# Nanobody variants against a bacterial HicA family toxin

A phenylalanine on a helix of the target meets both the framework and the CDR2 loop of a nanobody, forming a hydrophobic landmark in a site rich in histidine and arginine. The target is a HicA family toxin from a bacterial type II toxin-antitoxin system.

Target sequence: MTRLAGISGRKAVRAFERAGFVASKPEGSHVTLKKPGFPMLVIPLHREVSPFLLRSQIRRAGLSEEEFLRWL

Starting nanobody: QVQLVESGGGMVQPGGSLRLSCAASGFTFSSYDMSWVRRAPGKGPEWVSYIVYGYSFTIYADSVKGRFTISRDNAKNTLYLQMNSLKPEDTALYYCARHAGYYYDPGVYWGQGTQVTVSS

Numbering runs sequentially along each chain and follows no antibody scheme. Every structure and outcome here is a computed view of the interface, not a laboratory measurement.

That phenylalanine, target Phe52, is surrounded by binder Trp47, Tyr50, Ile59 and Ala61. Binder Asp33 hydrogen-bonds to target His30, while the CDR3 backbone bonds to target Ser29, His46 and Arg47. Each mutant is built on and compared with the working design, the best so far.

## Y50R

Arginine replaces binder Tyr50, which rests against target Phe52 and Leu53. The mutant comes out behind in the prediction, with no reliable binding geometry. A charged group probably suits this hydrophobic patch poorly.

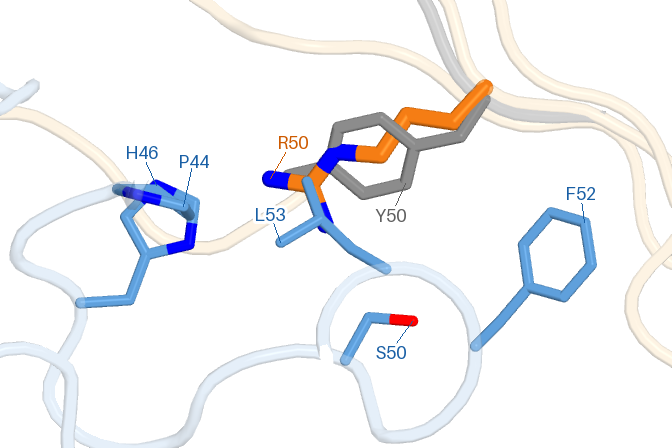
Y50R overlaid on the working design's pose, with the old side chain gray, the new one orange, and target Pro44, His46, Ser50, Phe52 and Leu53 blue. Each close-up shows one of several predicted models, with close polar atoms joined by dashes; a bond that most other predictions lack is treated as absent in the text.

## Y50V

The same tyrosine on target Phe52 and Leu53 becomes valine. This is predicted to impair binding, and the pose is uncertain. Valine is hydrophobic but may be too short to replace the ring.

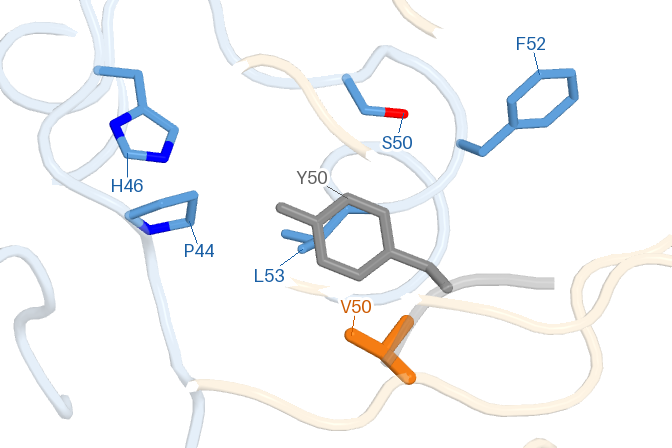
Y50V beside target Pro44, His46, Ser50, Phe52 and Leu53.

## Y103H

In CDR3, binder Tyr103, whose backbone hydrogen-bonds to target Arg47, becomes histidine. The edit is predicted to be deleterious. No dependable pose emerges, and the original backbone bond does not explain why the side chain matters.

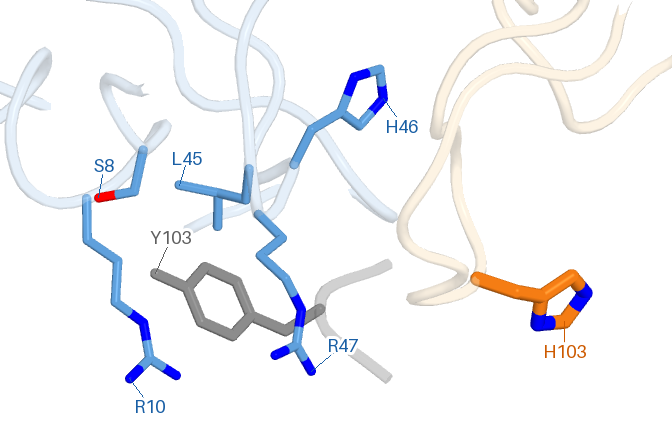
Y103H overlaid on the working design's pose, with target Ser8, Arg10, Leu45, His46 and Arg47.

## Y50L

Leucine takes the place of binder Tyr50 against target Phe52 and Leu53. The mutant is predicted to bind more weakly and cannot be placed with confidence. Since arginine, valine and leucine all fall short, this patch seems to prefer a broad aromatic face.

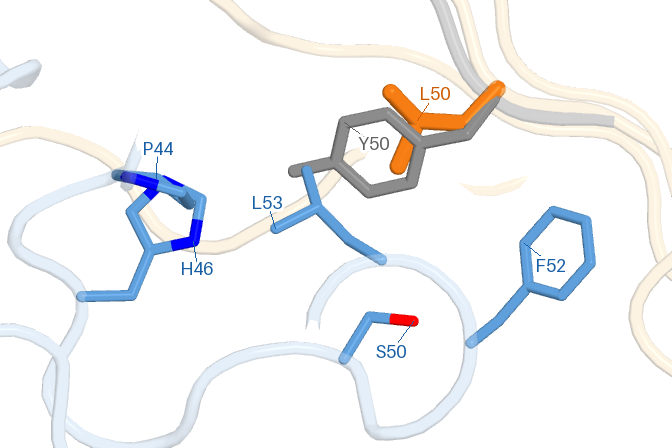
Y50L overlaid on the working design's pose, with target Pro44, His46, Ser50, Phe52 and Leu53.

## I59L + G101E + Y103L

Binder Ile59, which touches target Phe52, Leu53 and Ser56, becomes leucine. Binder Gly101 and Tyr103, bonded through their backbones to target Ser29 and Arg47 respectively, become glutamate and leucine. The combination is predicted to be damaging. Its contacts are uncertain, and no single edit can be blamed.

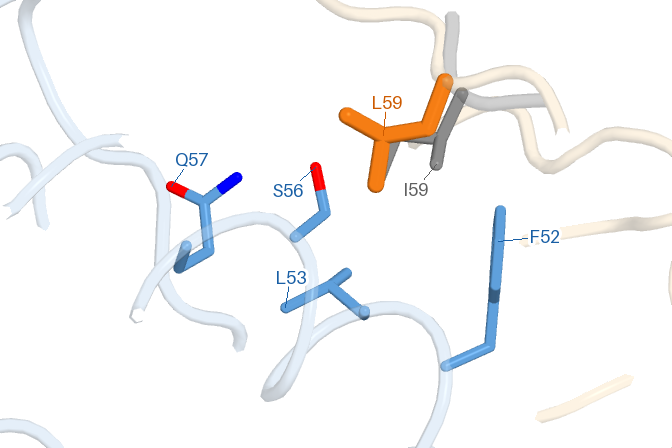
I59L beside target Phe52, Leu53, Ser56 and Gln57.

## F57Y + I59Q + H99V

In CDR2, Phe57, lying against target Gln57 and Arg60, gains a hydroxyl, and Ile59, on the target's Phe52 patch, becomes glutamine. In CDR3, His99, which grazes target His46 and Ser50, becomes valine. The mutant comes out far behind in the prediction, without a credible pose. A polar amide on the hydrophobic patch could contribute, but the edits cannot be separated.

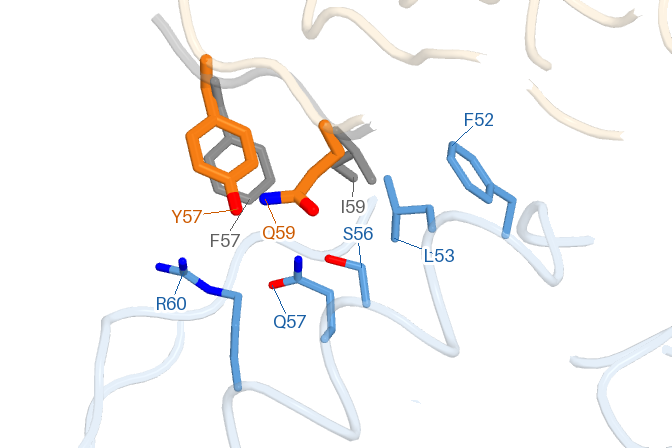
I59Q + F57Y overlaid on the working design's pose, with target Phe52, Leu53, Ser56, Gln57 and Arg60.

## A100H

Binder Ala100 in CDR3 sits against target His46 and hydrogen-bonds to it through the backbone. Histidine here is predicted to impair binding. The geometry is unresolved, but an imidazole may be too bulky for a place that holds a methyl group.

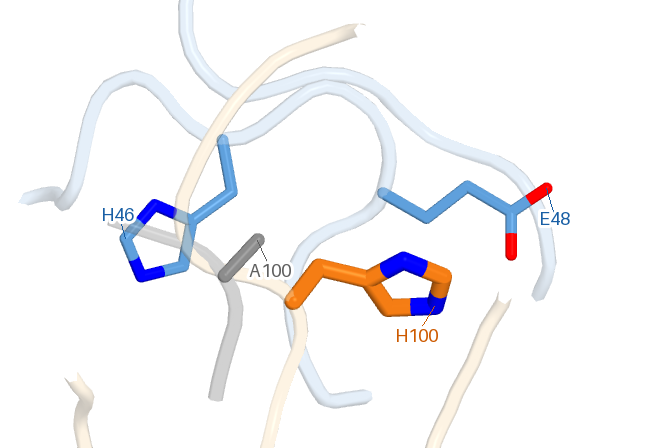
A100H beside target His46 and Glu48.

## A100P

Proline replaces the same alanine next to target His46. The mutant is predicted to bind more tightly and becomes the working design. Pro100 retains both the packing and the backbone hydrogen bond. Its compact ring restricts backbone rotation and may hold CDR3 in a shape that suits the target.

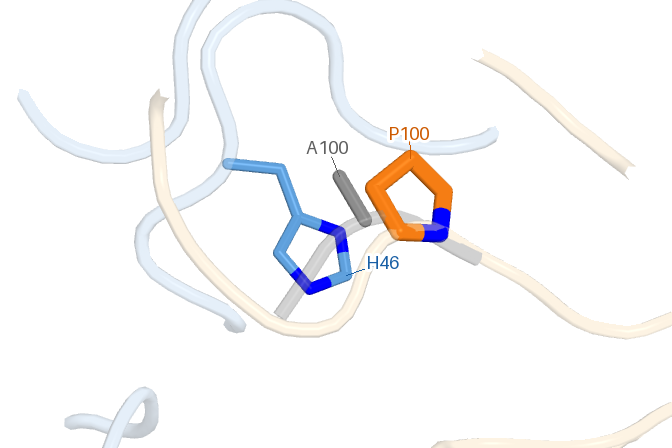
A100P beside target His46.

## F57L

Binder Phe57, now in contact with target Val42, Gln57 and Arg60, becomes leucine. The edit is predicted to be beneficial and is carried forward with A100P. Leu57 keeps only the Val42 contact. A smaller aliphatic group may fit against valine without crowding the polar side chains nearby, so touching more of the target is not always an advantage.

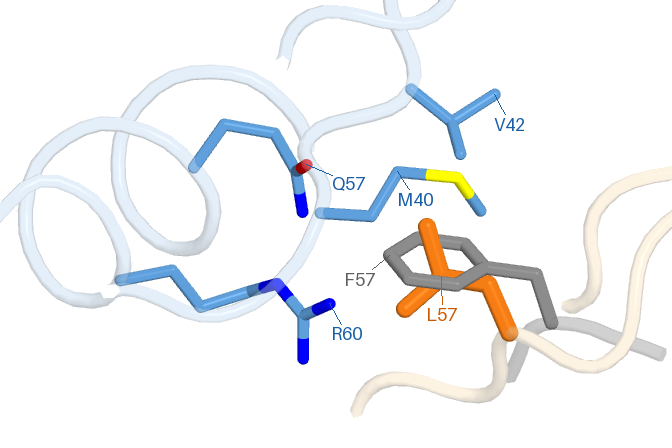
F57L beside target Met40, Val42, Gln57 and Arg60.

## Y53V

Binder Tyr53 in CDR2 hydrogen-bonds to target Ser29 and leans on His30. Its replacement by valine is predicted to be neutral, and the working design keeps tyrosine. Val53 only brushes His30, which suggests that the lost bonds add little, perhaps because water can substitute for them.

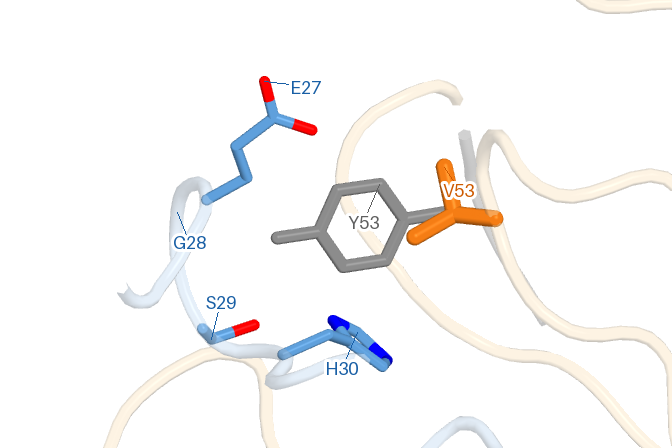
Y53V beside target Glu27, Gly28, Ser29 and His30.

## Y55L

Leucine replaces binder Tyr55, a CDR2 residue spread across target His30, Thr32 and Val42. The mutant is predicted to bind more weakly. Leu55 makes no lasting contact with the target, so the ring's reach is probably needed to cover this strand surface.

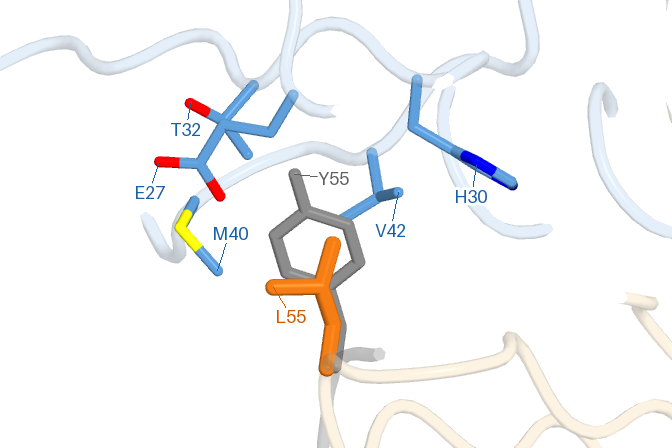
Y55L beside target Glu27, His30, Thr32, Met40 and Val42.

## L57W

Binder Leu57, resting on target Val42, becomes tryptophan. This is predicted to be severely damaging, and no trustworthy pose results. With leucine ahead of phenylalanine and tryptophan well behind leucine, limited room is a likely explanation.

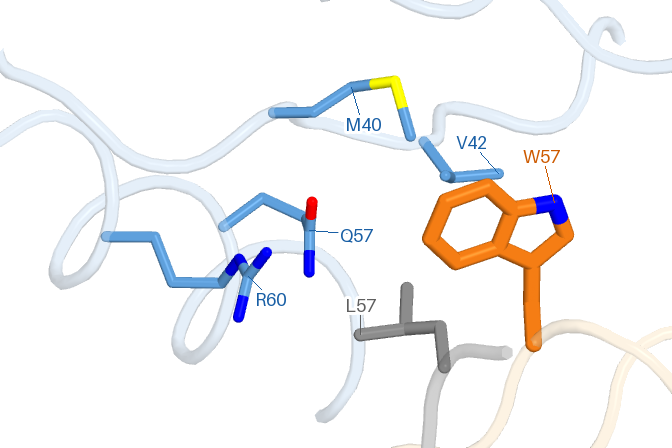
L57W beside target Met40, Val42, Gln57 and Arg60.

## I59Y

Tyrosine replaces binder Ile59 where it meets target Phe52, Leu53 and Ser56. The edit is predicted to impair binding greatly and leaves the pose in doubt. A long, rigid ring probably cannot fit where isoleucine lies close against the helix.

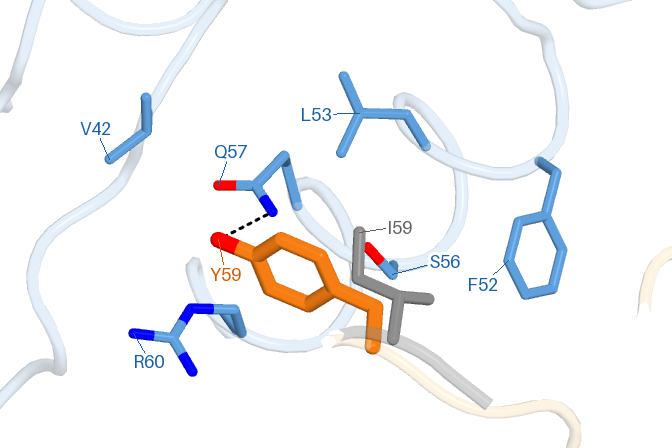
I59Y beside target Val42, Phe52, Leu53, Ser56, Gln57 and Arg60.

## D33N + Y50V + Y104H

Asp33 in CDR1, hydrogen-bonded to target His30, becomes asparagine. Binder Tyr50, against target Ser50, Phe52 and Leu53, becomes valine, and Tyr104 in CDR3, scarcely reaching target Arg47, becomes histidine. The mutant comes out far behind in the prediction, with no reliable placement. Y50V alone is unfavorable in the starting design and probably contributes, while the share of the other edits is unknown.

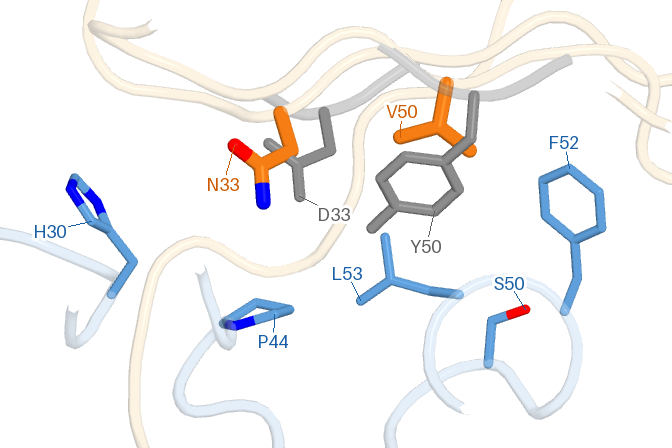
Y50V + D33N beside target His30, Pro44, Ser50, Phe52 and Leu53.

## Y103Q

Binder Tyr103, which in the working design lies against target Arg10, His46 and Arg47, becomes glutamine. The edit is predicted to be deleterious. Gln103 finds no stable partner. Like histidine, it probably gives up tyrosine's broad surface without offering these basic residues a compensating attraction.

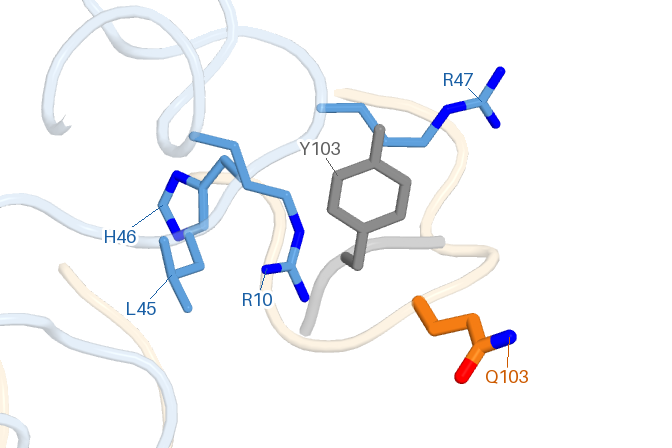
Y103Q beside target Arg10, Leu45, His46 and Arg47.

## Y53S + Y102G + Y103E

Binder Tyr53, at target Ser29 and His30, becomes serine. In CDR3, Tyr102, now only skimming target His46, becomes glycine, and Tyr103, against target Arg10, His46 and Arg47, becomes glutamate. The mutant comes out far ahead in the prediction, and all three edits enter the working design.

Glu103 lies along target Arg10 and forms a salt bridge with it, while its backbone hydrogen-bonds to that of target Leu45. Ser53 and Gly102 touch the target only lightly. Charge pairing is a plausible source of the gain, and glycine may let the loop adjust, but no edit can be credited alone.

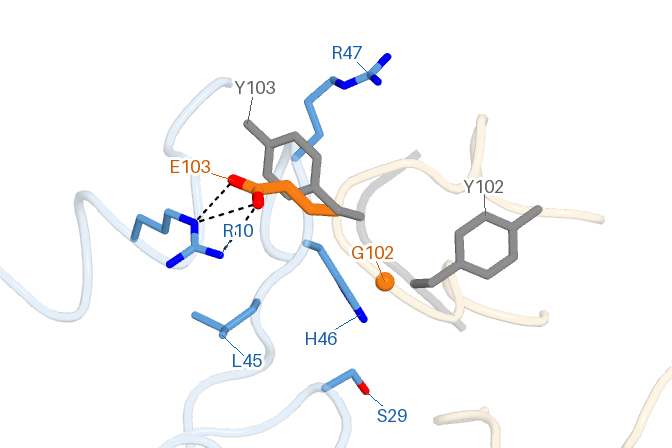
Y103E + Y102G beside target Arg10, Ser29, Leu45, His46 and Arg47.

## G102D

Aspartate replaces binder Gly102, which has only glancing contact with target Ser29, Leu45 and His46. The edit is predicted to be tolerated, with no clear gain, so glycine stays. Asp102 is just as peripheral, although binder Glu103 adds packing against target His46. Glycine's flexibility therefore seems not to be essential.

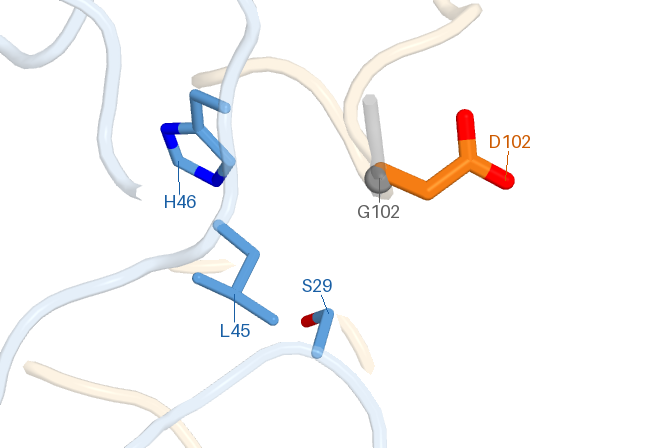
G102D beside target Ser29, Leu45 and His46.

## H99T

Binder His99, at the fringe of target His46 and Ser50, becomes threonine. The mutant is predicted to bind far more weakly. Thr99 still grazes His46, and so small a change in contacts does not explain the result. Histidine may support the shape of CDR3, which would also fit the poor showing of the mutant containing H99V.

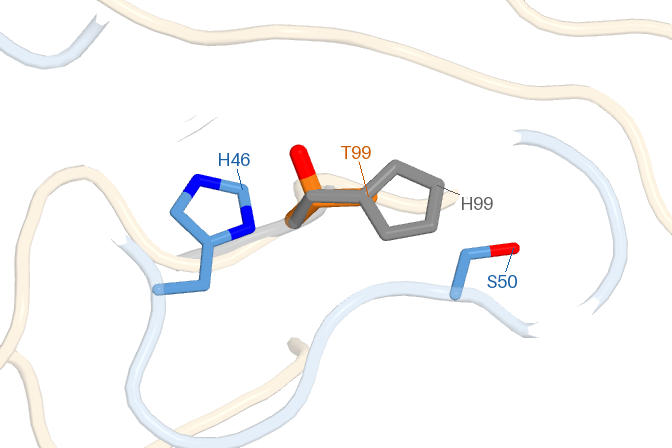
H99T beside target His46 and Ser50.

## The final design

The best design overall carries Y53S + F57L + A100P + Y102G + Y103E. It comes out far ahead of the starting nanobody in the prediction, and its interface is modelled with confidence.

Final sequence: QVQLVESGGGMVQPGGSLRLSCAASGFTFSSYDMSWVRRAPGKGPEWVSYIVSGYSLTIYADSVKGRFTISRDNAKNTLYLQMNSLKPEDTALYYCARHPGGEYDPGVYWGQGTQVTVSS

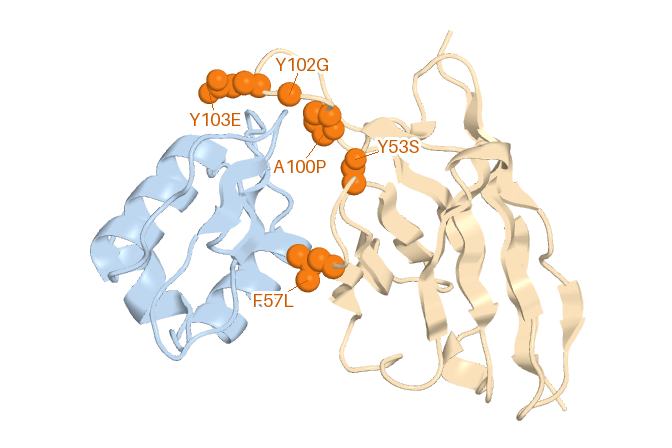
The final complex, with the target pale blue, the binder pale orange and the side chains that differ from the start as orange spheres.

## What this target wants from a binder

The predictions favor a closely fitted hydrophobic surface around target Phe52 and Leu53: an aromatic ring at binder position 50 and isoleucine at 59, with framework Trp47 and Ala61 alongside. Over the target's strands, they favor the reach of binder Tyr55 and the modest size of Leu57, with Asp33 keeping its hydrogen bond to target His30.

In CDR3, they favor histidine at 99 and proline at 100, next to target His46. They also favor glutamate at 103, paired with target Arg10, at least in the company of small residues at 53 and 102. Those two binder positions appear the most forgiving.

The changes to avoid, on these predictions, are arginine or aliphatic residues at binder position 50, leucine at 55, bulky rings at 57, 59 or 100, histidine or glutamine at 103, and the loss of His99, however slight its contact with the target appears.